The target is a ketosteroid isomerase-related protein from the Terrabacteria group.

Target sequence: MTKNQEFFQKVNEAFASGDVDFLMENLAEDIQWEMVGNQKIQGKESVMEMLEPMRGVTLKDYVTNNIITHGNVAVIEGKMTVPDDGKDKTYAFCDIYKLHKFKNGKIKELTAFLIEVDEA

Starting minibinder sequence: SRQLAFAKRALRGEGSRNALENLVFFVALYPDSYAEIFAKENREESIRDIEEVIELAERSKNLTEEEREKLIRGYRRILARLRQ

Predicted complex (target, then binder):
């Protein structure tokens, strides 16, 4: 497993467990986080504000299908099921990351796709 | 707690719209997780803070009615768990 593959395994685990300190520590100062179909968030401070609500929240039905790395780019994709008052909603996610440099990089870009899907 | 201080700021409109939307999302869907977190940190202080947050949410001009209902329901469930 490459060092960037190991890094993105940790990023994935941090999202699943609400480890926002790990995520915040690894953001570039000029990060751009695009939530496709919604909006773009520019800058580390704004992204940290967005992440704070998830602190310590463990996602119980978070399934990662693939973590793909190539150079300074990575993709984490999978599904998560969120309980909603006794009913479940399933989302497919596909998040594309770019590091600001290949070795020991910080996340400079994140493009997130989140789509509600049927469980039929 | 840090999360509750953030919630108060967001409800006063002192943050991005996206941050407020994420707050509503997580509180509405994961109230039991928050209850565990707050009980571990400081149960009594968290109860007082959540009571204040609910009051802010009731008056906030930054929430849609759907968001307000979801957020208050979530925090009330958290309170119920903390008071047990």
């Amino acid at each position: 497993m490459t060092k960037n593959q190991e890094f993105f395994q940790k990023v994935n685990e941090a999202f699943a467990s609400g480890d926002v300190d790990f995520l915040m520590e690894n953001l570039a100062e000029d990060i751009q986080w695009e939530m496709v179909g919604n909006q773009k968030i520019q800058g580390k401070e704004s992204v940290m504000e967005m992440l704070e609500p998830m602190r310590g929240v463990t996602l119980k039905d978070y399934v990662t299908n693939n973590i793909i790395t190539h150079g300074n780019v990575a993709v984490i994709e999978g599904k998560m099921t969120v309980p909603d008052d006794g009913k479940d909603k399933t989302y497919a996610f596909c998040d594309i990351y770019k590091l600001h440099k290949f070795k020991n990089g910080k996340i400079k870009e994140l493009t997130a796709f989140l789509i509600e899907v049927d469980e039929a | 707690s840090r999360q509750l201080a953030f919630a108060k700021r967001a409800l006063r409109g002192e943050g991005s719209r996206n941050a407020l939307e994420n707050l509503v999302f997580f509180v509405a869907l994961y109230p039991d997780s928050y209850a565990e977190i707050f009980a571990k940190e400081n149960r009594e202080e968290s109860i007082r803070d959540i009571e204040e947050v609910i009051e802010l949410a009731e008056r906030s001009k930054n929430l849609t009615e759907e968001e307000r209902e979801k957020l208050i329901r979530g925090y009330r469930r958290i309170l119920a768990r903390l008071r047990q």

All structures and binding outcomes described here are computed predictions, and none was measured in an experiment.

The first trial makes the change Leu29Ala in binder helix 2, where leucine lies against target Val82 and Asp84. It is predicted to boost binding greatly, and the variant becomes the current lead. Alanine only grazes target Val82 and Pro83, while binder Phe25 gains contact with Val82. In this setting, the smaller side chain may let the helix settle more favorably.

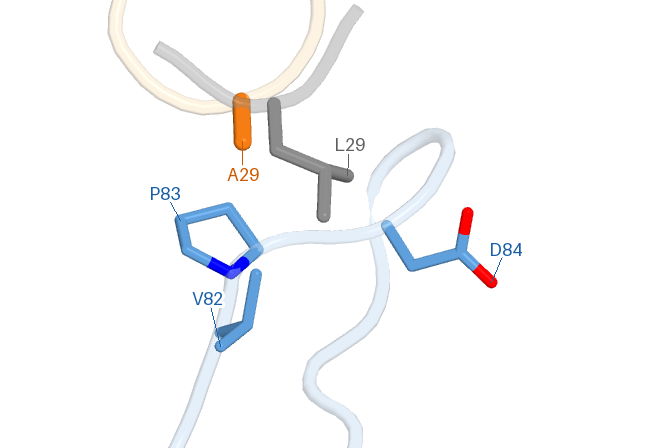
Leu29Ala, with the old side chain in gray, the new one in orange, and target Val82, Pro83 and Asp84 in blue. Dashes in these pictures mark polar contacts in a single prediction; the text goes by what most predictions agree on, which may be fewer bonds.

Trial 2 introduces Phe26Tyr in helix 2, where the ring rests on target Pro53, Met54 and Val57. The change is predicted to be harmless but is not kept. Tyrosine covers the same residues, suggesting that the ring matters more than the added hydroxyl. Elsewhere, binder Ser16 gains a backbone hydrogen bond to target Glu49, and binder Ser33 leaves target Val57.

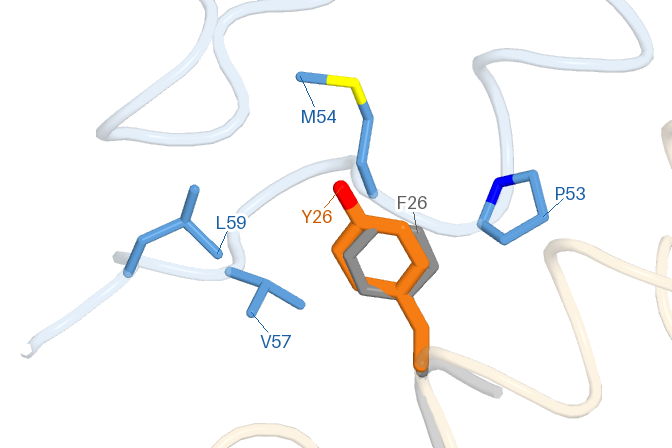
Phe26Tyr beside target Pro53, Met54, Val57 and Leu59.

Trial 3 pairs Asn18Val with Ala29Leu, both in helix 2. The asparagine contacts target Met35 and Gln39, and the alanine grazes target Val82 and Pro83. Predicted binding is about the same, so the current lead stands. Valine meets hydrophobic target Met35, Ile41 and Met50, while leucine returns to target Val82 and Asp84 and binder Phe25 loses its contact. A gain at position 18 may offset the restored leucine, though this is not tested separately.

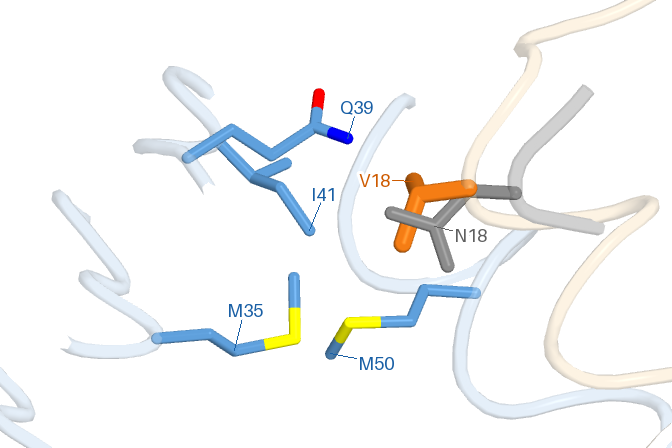
Asn18Val among target Met35, Gln39, Ile41 and Met50.

In trial 4, Tyr30Leu replaces a binder loop residue that touches target Val57, Leu59 and Pro83. This is predicted to be very harmful, and tyrosine stays. Leucine reaches only Val57, and binder Arg2 and Gln3 lose contacts around target Arg55. Despite new contacts elsewhere, the shorter side chain seems unable to replace a ring that spans this hydrophobic patch.

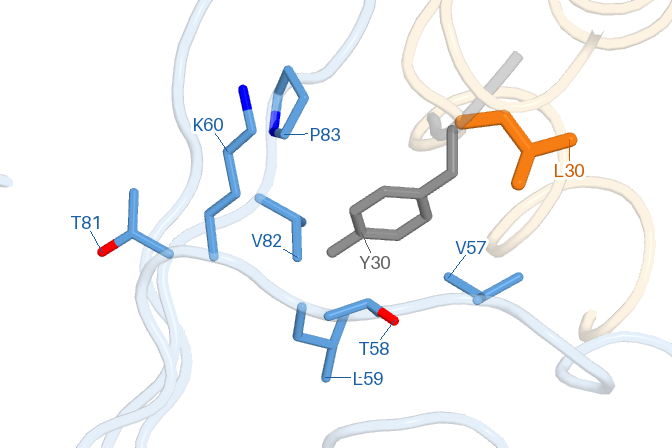
Tyr30Leu near target Val57, Leu59, Val82 and Pro83.

Trial 5 tests Ser33Gln in helix 3, where serine sits against target Val57. The change is predicted to be helpful and joins the current lead. Glutamine keeps that contact and adds a hydrogen bond to the backbone of target Thr58, probably because its longer side chain brings an amide within reach.

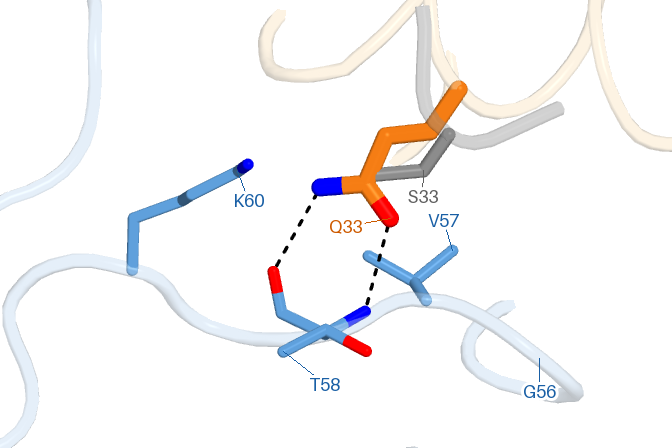
Ser33Gln with target Gly56, Val57, Thr58 and Lys60.

Trial 6, Gln33Lys, replaces that glutamine, which engages target Val57 and the Thr58 backbone. It is predicted to diminish binding and is dropped. Lysine still touches Val57 but lacks the hydrogen bond, and binder Asn22 loses contact with target Pro53. A charged amine apparently suits this site less well than a neutral amide.

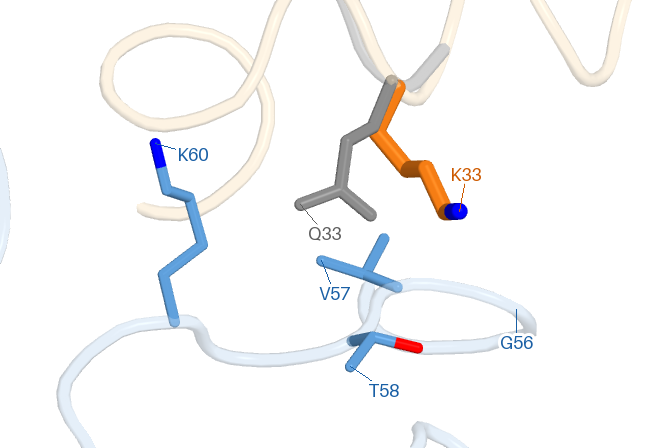
Gln33Lys with target Gly56, Val57, Thr58 and Lys60.

Trial 7 makes Arg2Val in helix 1. The arginine forms a salt bridge with target Glu52 but also lies against the similarly charged target Arg55. The predicted effect is neutral, and arginine is retained. Valine only brushes Glu52, so the loss of attraction may be balanced by relief from repulsion.

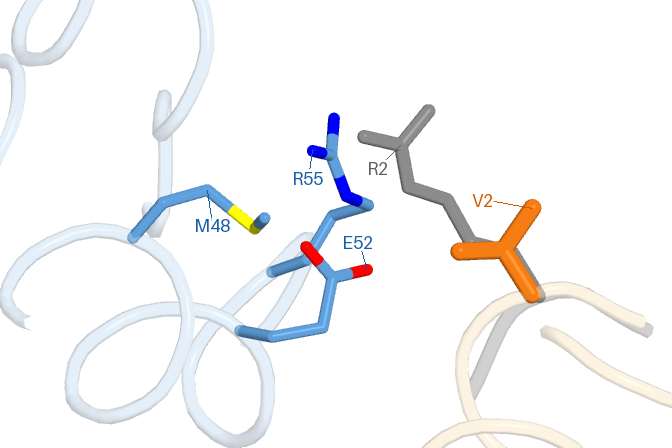
Arg2Val near target Met48, Glu52 and Arg55.

In trial 8, Asn22Glu alters a helix 2 residue that hydrogen-bonds to the backbone of target Met50 and touches target Pro53. The change is predicted to be harmless, leaving the current lead in place. Glutamate loses the bond but lies against both Met50 and Pro53, and this added packing may compensate.

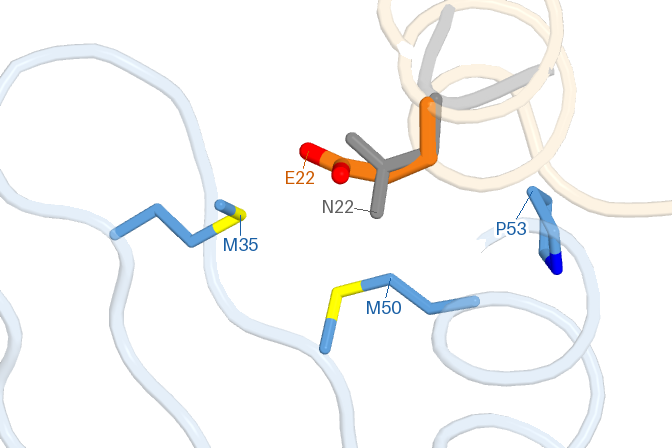
Asn22Glu beside target Met35, Met50 and Pro53.

Trial 9 introduces Gln3Asp in helix 1, where glutamine hydrogen-bonds to the backbone of target Arg55. Predicted binding is essentially unchanged, and the change is not adopted. Aspartate gives up the bond and puts a negative charge near target Glu52. Tolerance of both suggests that this position contributes little.

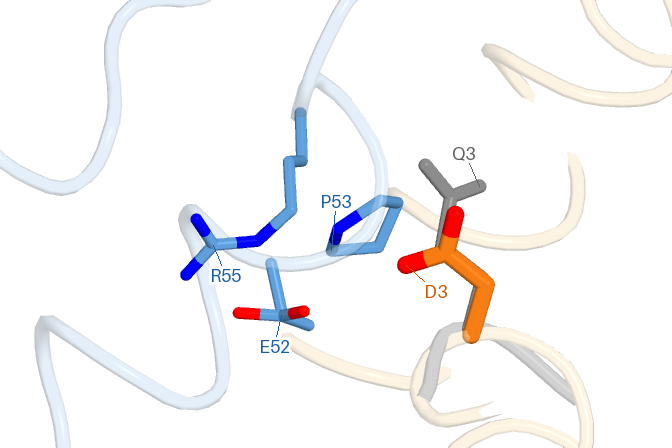
Gln3Asp near target Glu52, Pro53 and Arg55.

Trial 10 combines Leu23Ile and Ala29Asp in helix 2, where the old residues lightly touch target Pro53 and Pro83, respectively. Together they are predicted to be harmful, and neither is kept. Each new residue makes fuller contact with its proline, but binder Tyr30 loses target Pro83. Aspartate may be costly beside a nonpolar ring, although isoleucine could share the responsibility.

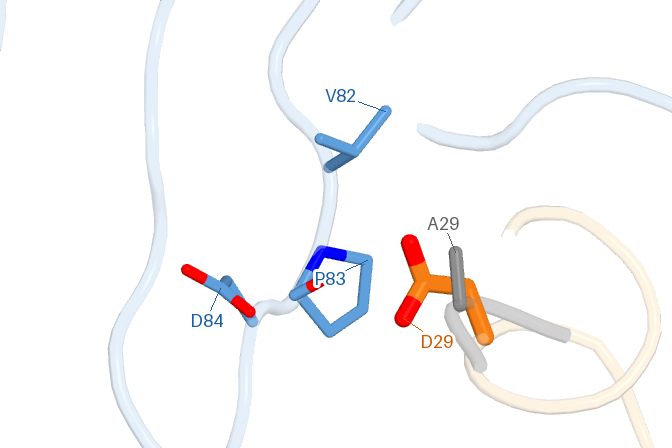
Ala29Asp beside target Val82, Pro83 and Asp84.

Trial 11, Arg2Asn, replaces the binder arginine that pairs with target Glu52 and adjoins target Arg55. It is predicted to be harmless, and the current lead stands. Asparagine makes only glancing contact with Glu52, as valine did, again suggesting that the salt bridge brings little net benefit.

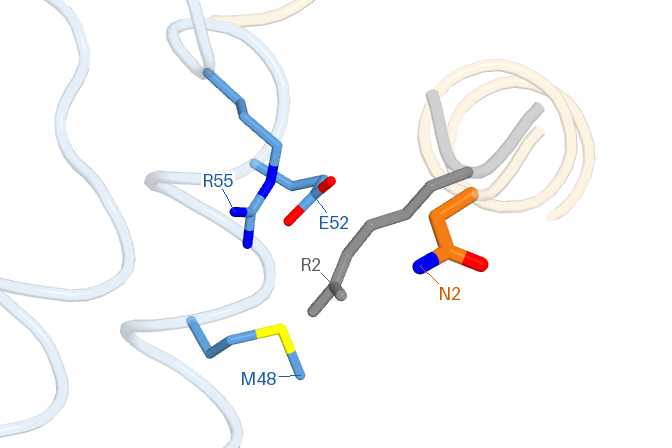
Arg2Asn near target Met48, Glu52 and Arg55.

Trial 12 joins Ala19Arg in helix 2 with Arg73Lys in helix 5. The alanine rests on target Glu49, and the arginine skims target Asp85. The pair is predicted to diminish binding and is set aside. Both new residues form salt bridges with those partners, but binder Asn18 loses its hydrogen bond to target Gln39 and binder Asn22 leaves target Pro53. Bulk at position 19 may unsettle helix 2, though neither change is isolated.

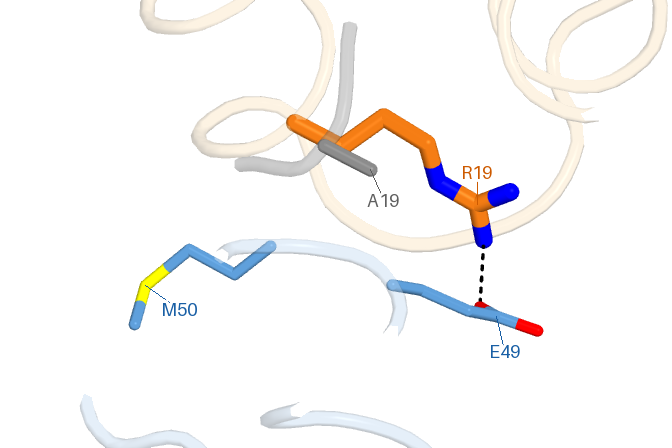
Ala19Arg with target Glu49 and Met50.

Trial 13 tests Arg17Ser in helix 2, where arginine has marginal contact with target Gln39. The change is predicted to be neutral and is not carried forward. Serine is equally peripheral, so length and charge seem to matter little here.

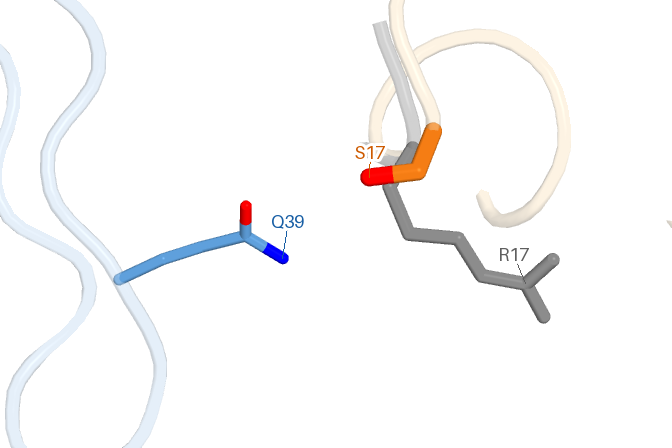
Arg17Ser near target Gln39.

Trial 14 combines Glu21Asn in helix 2 with Gln33Lys in helix 3. The glutamate grazes target Asn38, while the glutamine engages target Val57 and the Thr58 backbone. These changes are predicted to diminish binding sharply, and both are discarded. Asparagine still only grazes Asn38, and lysine loses both the hydrogen bond and the Val57 contact. The drop exceeds that for Gln33Lys alone, hinting that Glu21Asn adds a cost its own contacts do not explain.

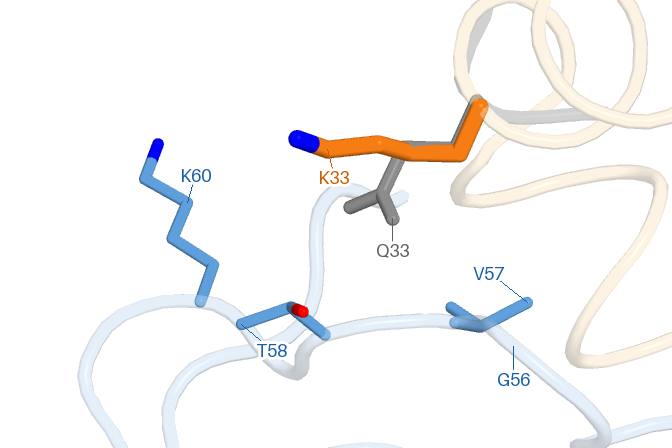
Gln33Lys beside target Gly56, Val57, Thr58 and Lys60.

Trial 15 makes Asn22Asp and Phe26Glu in helix 2. The asparagine engages the target Met50 backbone and Pro53, and the phenylalanine covers target Pro53, Met54 and Val57. The combination is predicted to be very harmful and is rejected. No reliable bound arrangement emerges, so new contacts cannot be assigned. Replacing a ring with a charge on a hydrophobic surface is a plausible cause, but aspartate may also contribute.

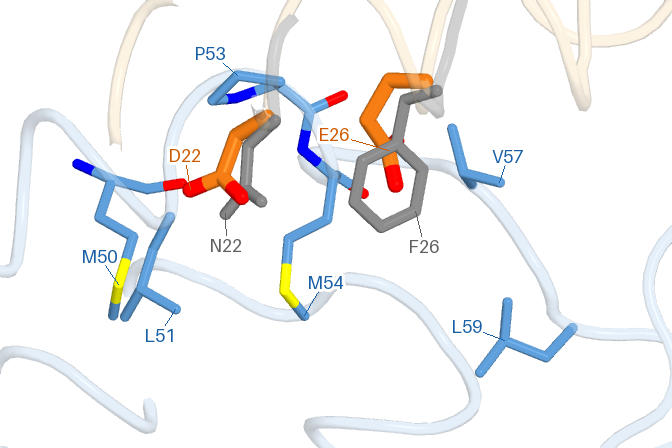
Phe26Glu and Asn22Asp, overlaid on the earlier design's pose, near target Met50, Pro53, Met54 and Val57.

Trial 16 pairs Gly15Leu, in the loop before helix 2, with Asn18Pro. The glycine brushes target Glu49, while the asparagine touches target Met35, Gln39, Ile41 and Met50 and hydrogen-bonds to Gln39. The pair is predicted to boost binding, and both enter the current lead. Leucine lies against Glu49, and proline retains Gln39, Ile41 and Met50 without the bond. Added packing or a stiffer start to the helix could explain the gain, but neither change can be credited alone.

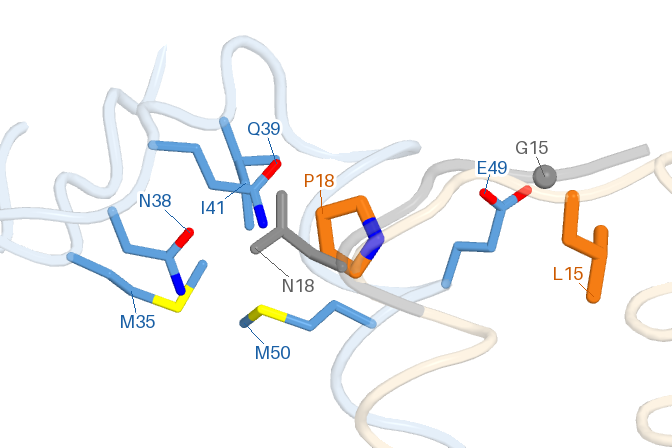
Asn18Pro and Gly15Leu with target Met35, Gln39, Ile41, Glu49 and Met50.

Trial 17 introduces Pro18Leu and Phe26Val in helix 2. The proline contacts target Gln39, Ile41 and Met50, and the phenylalanine contacts target Pro53, Met54 and Val57. This pairing is predicted to be harmful and is not kept. Leucine preserves the proline's partners, whereas valine misses Met54, and binder Ser16 and Asn22 also lose interactions. The smaller side chain at 26, the loss of proline's rigidity, or both may be responsible.

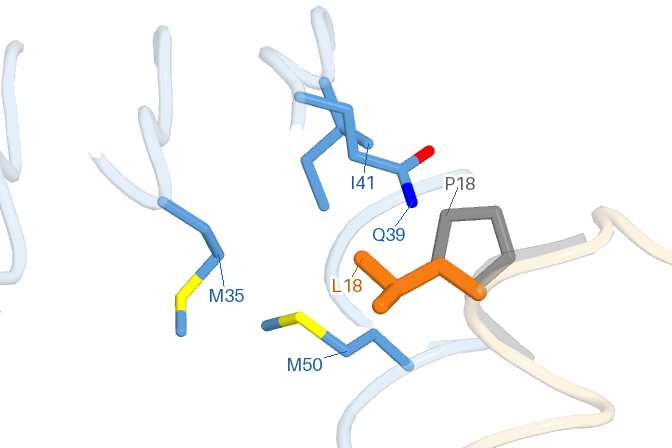
Pro18Leu among target Met35, Gln39, Ile41 and Met50.

In trial 18, Arg73Asp reverses the charge of a helix 5 residue that now forms a salt bridge with target Asp85. The reversal is predicted to be harmless, and the current lead is retained. Aspartate has no consistent contact with the target, suggesting that the bridge is dispensable.

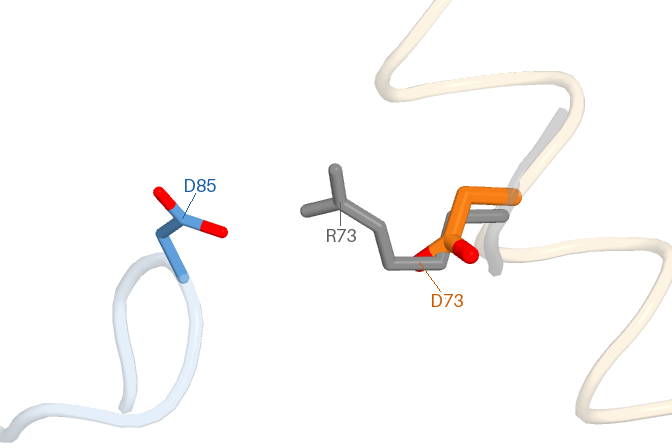
Arg73Asp with target Asp85.

Trial 19 tests Asn22Ile in helix 2, where asparagine hydrogen-bonds to the target Met50 backbone and touches target Pro53. The change is predicted to diminish binding, so asparagine stays. Isoleucine keeps Pro53 but cannot form the bond, and binder Phe26 trades target Pro53 for Leu59. Because glutamate was tolerated without that bond, the likelier cause is the branched shape or the lack of compensating contact with Met50.

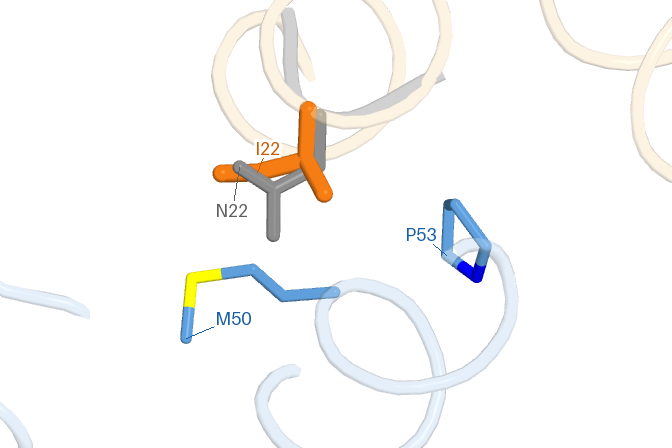
Asn22Ile beside target Met50 and Pro53.

The best design overall comes from trial 16. It carries Gly15Leu, Asn18Pro, Leu29Ala and Ser33Gln, has a confidently modelled interface, and is predicted to bind far better than the start.

Final sequence: SRQLAFAKRALRGELSRPALENLVFFVAAYPDQYAEIFAKENREESIRDIEEVIELAERSKNLTEEEREKLIRGYRRILARLRQ

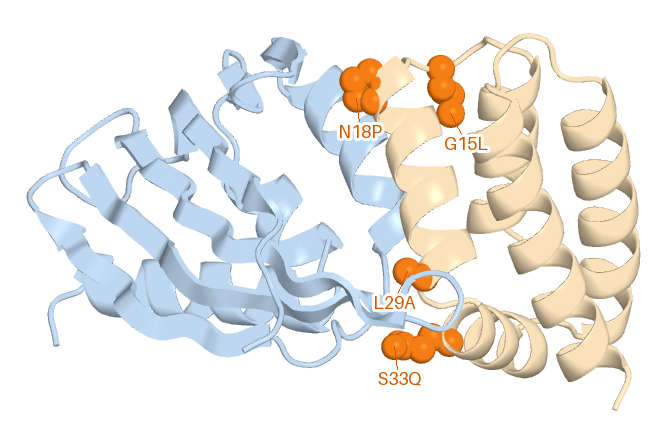
The final complex, with the target in pale blue, the binder in pale orange, and side chains that differ from the start as orange spheres.

The predictions favor a binder that covers target Pro53, Met54, Val57, Leu59 and Pro83 with aromatic rings: phenylalanine or tyrosine at binder position 26, and tyrosine at 30. They also favor a small alanine at 29 and a glutamine at 33 that reaches the target Thr58 backbone. Binder Leu15 and Pro18 are favored as a pair, against target Glu49, Gln39, Ile41 and Met50. Binder position 22 accepts asparagine or glutamate, both of which engage target Met50.

The substitutions to avoid, on the same predictions, are leucine at binder position 30, lysine at 33 and isoleucine at 22. Valine or glutamate at 26, aspartate at 29 and arginine at 19 are suspect, although each appears only alongside another change. Binder positions 2, 3, 17 and 73 tolerate the single changes tried, and predicted binding appears to depend less on salt bridges than on aromatic coverage and side chains that fit.